# Side-chain swaps in a nanobody against a TetR family regulator

The target was a TetR family transcriptional regulator from Actinomycetota.

Target sequence: MATSPTDRPLGPTRLPPPADPPTGAAVTSERLLQAAHELLHERGGGAVSVSDLCTRAGANVAMVKYCFGSKDGLYDALVERVVGSFQADLAQLDELALPPRATMERHVGGIARNFLRFPYLSSLLNERLRRADPETVARLSEAFALPTRAWHARLLESGAAAGAFRQVDPTFFFFSVIGICEFLFSARSWLEQTFDERLSGDLVERFVAHTTRMVLDGIGPERPDVLGSR

Starting nanobody, numbered sequentially along the chain: QLQLVESGGGLVQAGGSMRLSCAASGSISGYPMGWHRQAPGKQRELVAAIQDETTMYDDSVKGRFTISRDNTKNTVYLQMNSLKVEDTAVYYCARVEYKFGRPIFYWGQGTQVTVSS

Computed backbone of the complex, before any changes:
Amino acid sequence: MATSPTDRPLGPTRLPPPADPPTGAAVTSERLLQAAHELLHERGGGAVSVSDLCTRAGANVAMVKYCFGSKDGLYDALVERVVGSFQADLAQLDELALPPRATMERHVGGIARNFLRFPYLSSLLNERLRRADPETVARLSEAFALPTRAWHARLLESGAAAGAFRQVDPTFFFFSVIGICEFLFSARSWLEQTFDERLSGDLVERFVAHTTRMVLDGIGPERPDVLGSR
Amino acid sequence: QLQLVESGGGLVQAGGSMRLSCAASGSISGYPMGWHRQAPGKQRELVAAIQDETTMYDDSVKGRFTISRDNTKNTVYLQMNSLKVEDTAVYYCARVEYKFGRPIFYWGQGTQVTVSS
Repeated sequence: MATSPTDRPLGPTRLPPPADPPTGAAVTSERLLQAAHELLHERGGGAVSVSDLCTRAGANVAMVKYCFGSKDGLYDALVERVVGSFQADLAQLDELALPPRATMERHVGGIARNFLRFPYLSSLLNERLRRADPETVARLSEAFALPTRAWHARLLESGAAAGAFRQVDPTFFFFSVIGICEFLFSARSWLEQTFDERLSGDLVERFVAHTTRMVLDGIGPERPDVLGSR
Repeated sequence: QLQLVESGGGLVQAGGSMRLSCAASGSISGYPMGWHRQAPGKQRELVAAIQDETTMYDDSVKGRFTISRDNTKNTVYLQMNSLKVEDTAVYYCARVEYKFGRPIFYWGQGTQVTVSS
């Protein structure tokens, strides 16, 4: 059966580089982070043992404790690396100086593709947030939630002033845009087993187009009522 | 600022022994401490670590190297026996802290160990 390039199965990508380059002493840390990324991607966010991590990374069990303090510390470092790359993407969008609608279009598509690249992210974040440990919540808020919502608020305000967007609550937008982009990937078994769709490059392109249109139409200017208004 | 100062390096014949010391300007009690090394053209790699009473070693040095600490002197040691030419490297002492799972390494300036055949 002939396939187009967009129909090929999707596999894990390499972990994004750190915001600050590591010293040479971080080589074992990088191998362990990459192993966690690969295993969590392969298992759709399912459980990964310290033994499996070490086998994949070519490291011994004690290195996880030395490098990260604990398995939870390793997952926290992985989340920080992933969400740090999202913040770098937002900074790059700002540098392009595009109109608000084009900026939002790129941002929404980027969110959806990021959940394809890191399908385990929601699971790891939700696990830590459910524990509600104040130090952990504060760190996740500083690393991801607060700067992202602030970025949303600035873009929504700028777009409203330019007539591109209606008034939108940035807190609700933060949860809405992430939720609409994420759910297909966390519920992949429904997609593949119940709806008989294969997760492929073509499907992802259609999903990105669909979700981008829904978001942009939802936040766009109020449409006049062509039947009943002047 | 925490300062770590390594000493005890130098030139040694293969098969010989050498002891490295790492003096800290502040407390090391309760912190993981490690010795790392960097050979020319290679990345820095962990050699040995100690946390509480637990020690760990890279496979290439097991049985030959021993890490120890004296918390009252804020000093960490690396006893190196049966040295090989491939042990030639700059050896660095580190104190480790963790912030949101990220290790924060406080490095010394390093001490050269050269093993001649």

All structures and binding outcomes described here were predicted by computer, and none was measured in an assay.

## The CDR3 and CDR2 loops

The first candidate carried P103Y in the binder's CDR3, and its computed binding was weaker than that of the start. Neither design could be placed reliably on the target, so no contact explained the difference. The start remained the incumbent, the design on which the next swap was made.

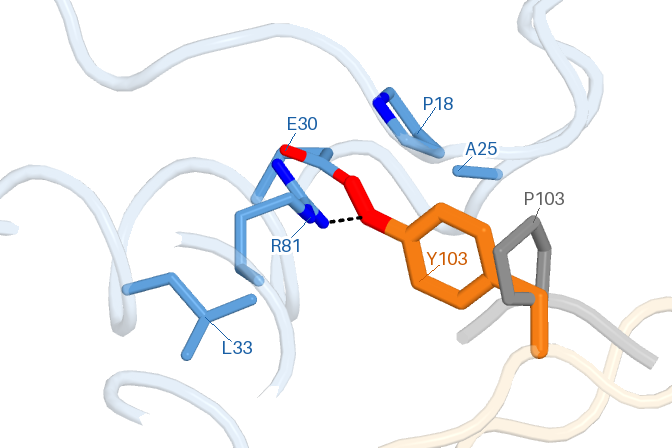
P103Y, with the old binder laid onto the new pose near target Ala25, Glu30 and Arg81 (old side chain gray, new one orange, target residues blue). The close-ups each come from a single predicted structure, whose polar contacts are dashed; the description keeps to bonds found in a majority of the models.

Following M56Y in CDR2 and F105Y in CDR3, the complex was predicted to be more stable. The binder now took up a definite position, with its Tyr56 against target Met63. Its Tyr105 rested on target Gly24 and Tyr66 and hydrogen-bonded to the backbone of target Ala25, a bond that phenylalanine's side chain cannot make. Either swap could have driven the gain, and both entered the incumbent.

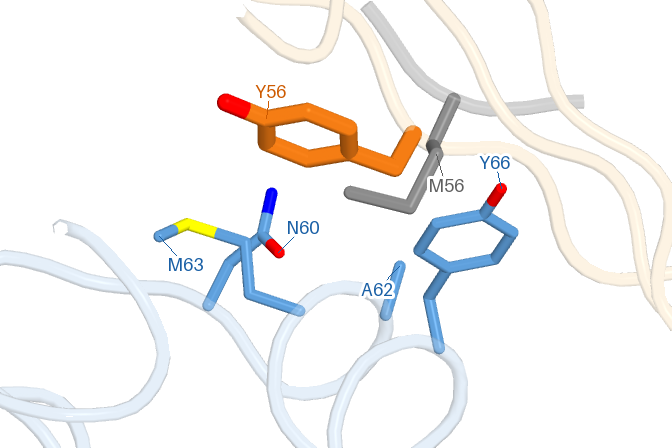
M56Y beside target Asn60, Ala62, Met63 and Tyr66.

With T54W and F100Y applied, predicted binding was reduced. Binder Thr54 had touched target Ala62, while binder Phe100 had lain against target Asp76, Glu80, Thr136, Arg139 and Leu140. The candidate had no dependable placement, leaving open whether tryptophan's bulk or tyrosine's hydroxyl was at fault. Neither swap was kept.

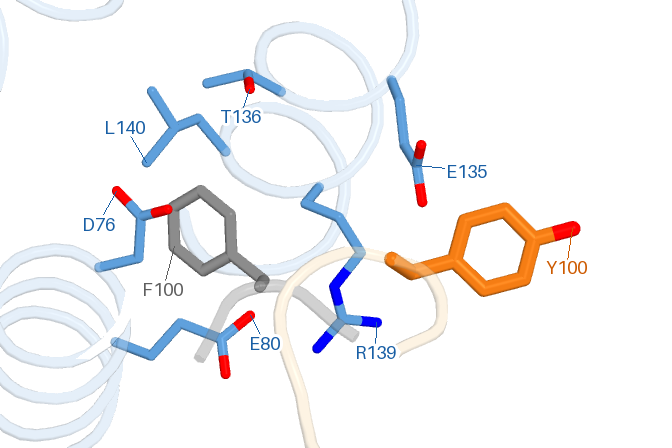
F100Y, with the variant laid onto the earlier design's pose, near target Asp76, Glu80 and Arg139.

The P103M candidate underperformed the incumbent in the predictions. Binder Pro103 had only grazed target Cys67, yet with methionine there the binder lost its well-defined placement. Proline restricts the backbone, so its value may have been in shaping CDR3.

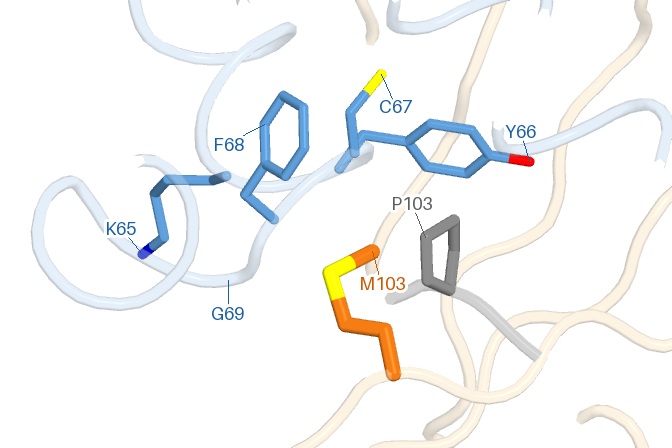
P103M near the target stretch from Lys65 to Gly69.

For F100W, computed binding was essentially unaltered. Tryptophan kept the packing against target Asp76, Glu80, Arg139 and Leu140, though not Thr136. Elsewhere, binder Gln43 reached target Val27, while binder Tyr105 let go of target Gly24 and Ala25. The site seemed to accept a larger ring without rewarding it, and phenylalanine stayed.

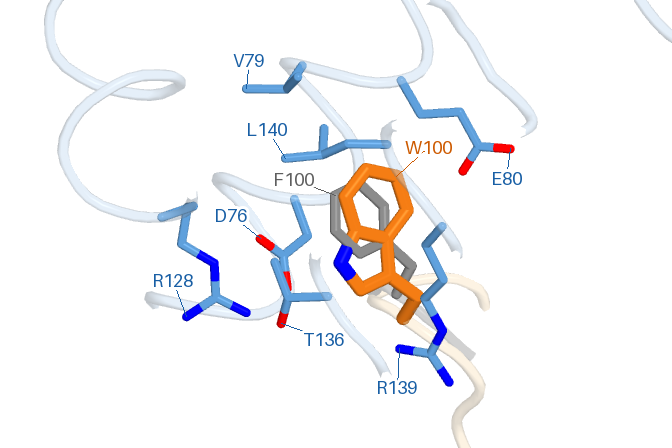
F100W among target Asp76, Glu80, Thr136, Arg139 and Leu140.

Following P103D, the modelled complex was far less stable. Proline's light touch on target Cys67 gave way to an uncertain binding position. Aromatic, flexible and acidic replacements had now all lost to proline, consistent with a structural role, and aspartate's charge may have added a further cost.

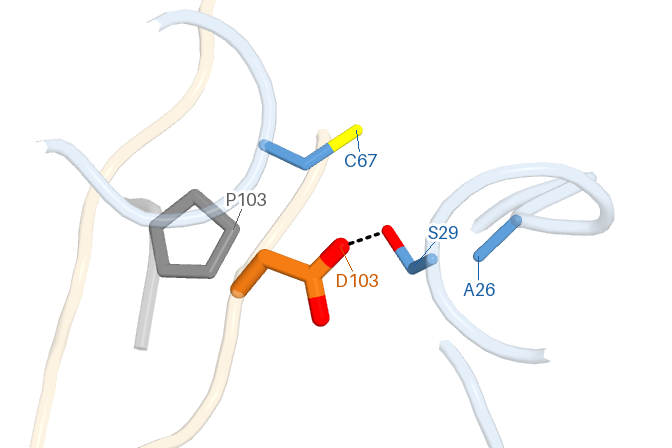
P103D with target Ala26, Ser29 and Cys67.

## The target's Lys65 to Gly69 stretch

With Y98H applied in CDR3, binding was predicted to be enhanced. Binder Tyr98 had hydrogen-bonded to the backbone of target Lys65 and Tyr66. Histidine extended that bonding to the backbone of target Phe68 and Gly69, while giving up packing on Cys67. Its smaller ring, whose nitrogens can donate or accept hydrogen bonds, probably suited this run of backbone better. Among other shifts, binder Leu46 met target Met63 and binder Tyr56 bonded to target Thr28. The swap was carried forward.

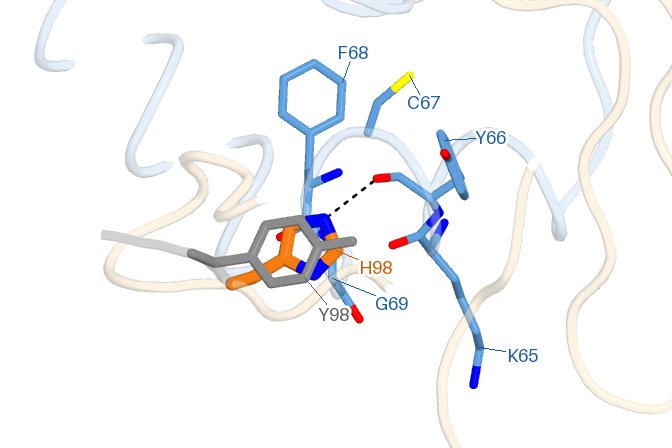
Y98H beside target Lys65, Tyr66, Phe68 and Gly69.

A candidate combining H98Y with I104Y was predicted to fall far short of the incumbent. Restoring tyrosine removed the bonds to the backbone of target Phe68 and Gly69, and binder position 104 made no lasting target contact with either side chain. The loss agreed with the previous result, although I104Y may have contributed indirectly. Both swaps were dropped.

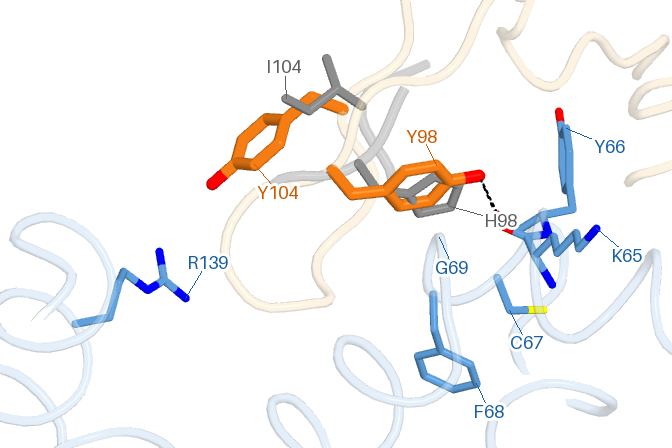
H98Y and I104Y with target Lys65 to Gly69 and Arg139.

## The charged target residues Lys65, Glu80 and Arg139

For T54D together with R102H, computed binding was tighter. Binder Asp54 kept threonine's contact with target Ala62 and added a salt bridge to target Lys65. Binder Arg102 had held its positive charge near target Arg139, whereas histidine packed against target Glu80 and hydrogen-bonded to it. Gaining an attraction and relieving a repulsion could each have helped, but they were not tested separately. The pair joined the incumbent.

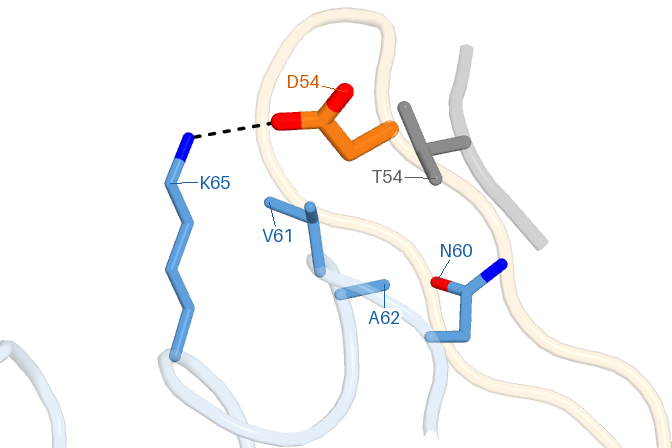
T54D near target Asn60, Val61, Ala62 and Lys65.

Following F100R, the predicted complex was much less stable. Phenylalanine had lain against target Asp76, Glu80, Arg139 and Leu140. Arginine formed a salt bridge to target Glu80 and a hydrogen bond to Thr136, but also brought a like charge close to target Arg139. That repulsion and the loss of the ring apparently outweighed the new bonds, so the incumbent stood.

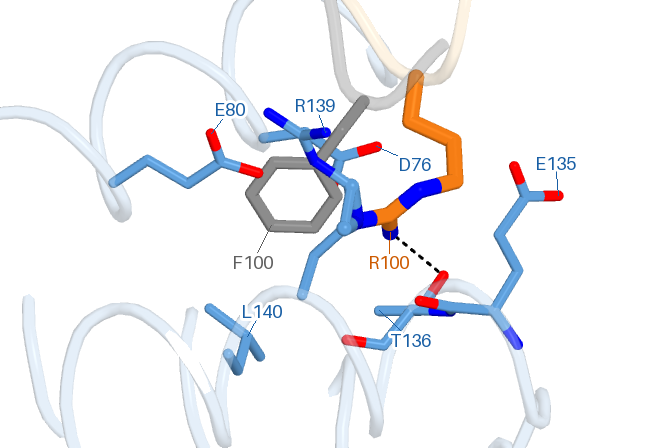
F100R among target Glu80, Glu135, Thr136 and Arg139.

With Q51A applied in CDR2, modelled binding was enhanced. Alanine touched target Lys65 as glutamine had, and the differences lay elsewhere. Binder Asp52 gained a salt bridge to that lysine and binder Asp54 reached target Val61, although binder Lys99 lost its bridge to target Glu135. Trimming the side chain may have let the target lysine settle beside both aspartates. This candidate became the incumbent.

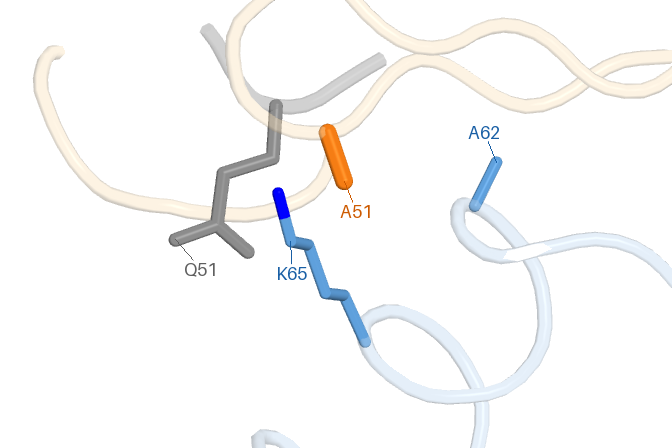
Q51A beside target Ala62 and Lys65.

## Around target Tyr66

When P32W in CDR1 was assessed, it was predicted to underperform the incumbent. Proline had touched only target Tyr66, while tryptophan also reached Ala62 and Lys65. However, binder Ala51 and Asp52 lost their hold on target Lys65, and binder Leu46 left target Ala25. The large ring seemingly displaced better interactions than it made, and proline was retained.

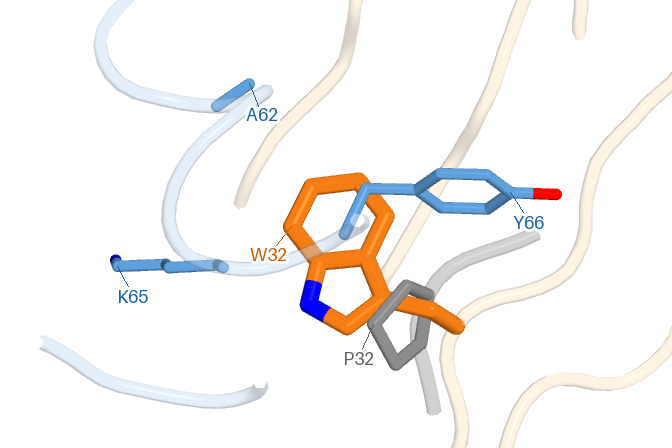
P32W with target Ala62, Lys65 and Tyr66.

For D52E with H98L, computed binding was far weaker. Binder Glu52 preserved the salt bridge to target Lys65. Binder Leu98 still lay against target Phe68 and Gly69, but all of histidine's hydrogen bonds to the backbone from Lys65 to Gly69 disappeared. That made H98L the likelier cause, although it was not tested alone. Neither swap was adopted.

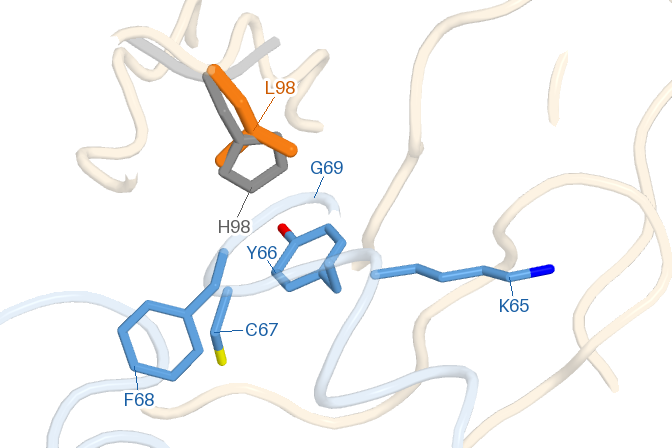
H98L beside the target stretch from Lys65 to Gly69.

## The tip of CDR3

Following F100K and H102N, the complex was expected to be less stable. Binder Phe100 had packed against target Glu135, Thr136 and Arg139. Lysine kept only the Glu135 packing, and its backbone bonded to Arg139. Binder Asn102 also bonded to target Arg139, replacing histidine's bond to target Glu80, and several framework contacts rearranged. Losing either the aromatic packing or the Glu80 bond could have mattered, and the pair was set aside.

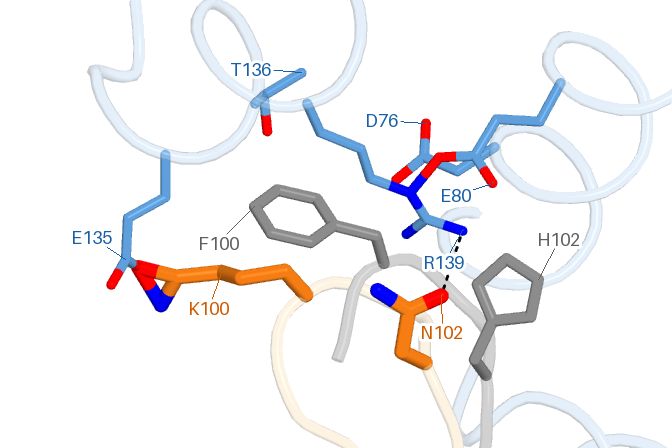
F100K and H102N near target Glu80, Glu135, Thr136 and Arg139.

With G101N applied, predicted binding was reduced. Binder Gly101 had just brushed target Cys67, Phe68, Gly73, Asp76 and Ala77. Asparagine pressed against target Gly73 and Asp76, while binder Phe100 traded target Thr136 for Asp133. A side chain in such close quarters may have shifted the loop, and glycine stayed.

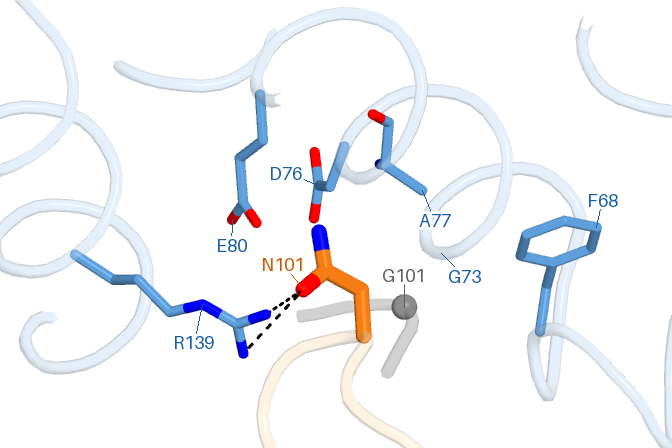
G101N among target Phe68, Gly73, Asp76 and Ala77.

## The interface as a whole

The best design was the incumbent established by Q51A, which also carried T54D, M56Y, Y98H, R102H and F105Y. It was predicted to bind far better than the start, with moderate confidence in its modelled interface.

Its sequence: QLQLVESGGGLVQAGGSMRLSCAASGSISGYPMGWHRQAPGKQRELVAAIADEDTYYDDSVKGRFTISRDNTKNTVYLQMNSLKVEDTAVYYCARVEHKFGHPIYYWGQGTQVTVSS

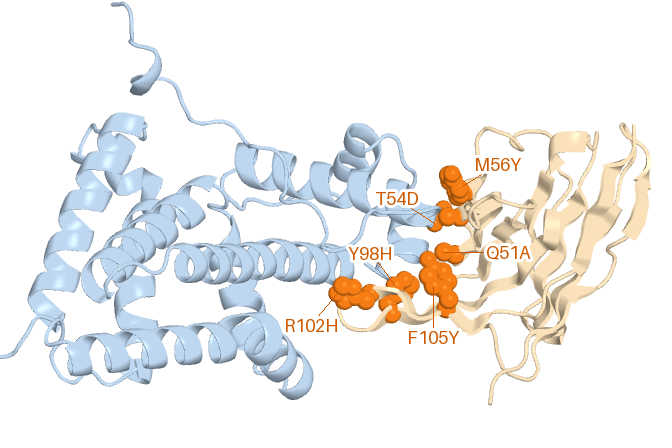
The whole final complex, with the target pale blue, the binder pale orange and side chains that differ from the start as orange spheres.

The predictions favored a binder built around the target's Lys65 to Gly69 stretch. Histidine at binder position 98 bonded to its backbone, and aspartates at 52 and 54, beside a small residue at 51, paired with target Lys65. Binder Pro32, His36, Leu46, Ala49, Val96 and Tyr105 surrounded target Tyr66, while binder Tyr56 covered target Asn60 and Met63.

At the tip of CDR3, they favored phenylalanine or tryptophan at 100, glycine at 101 and proline at 103, with histidine at 102 facing target Glu80. They disfavored positive charge near target Arg139, a bulky ring at binder position 32, and candidates that gave up hydrogen bonds between binder position 98 and the target's backbone.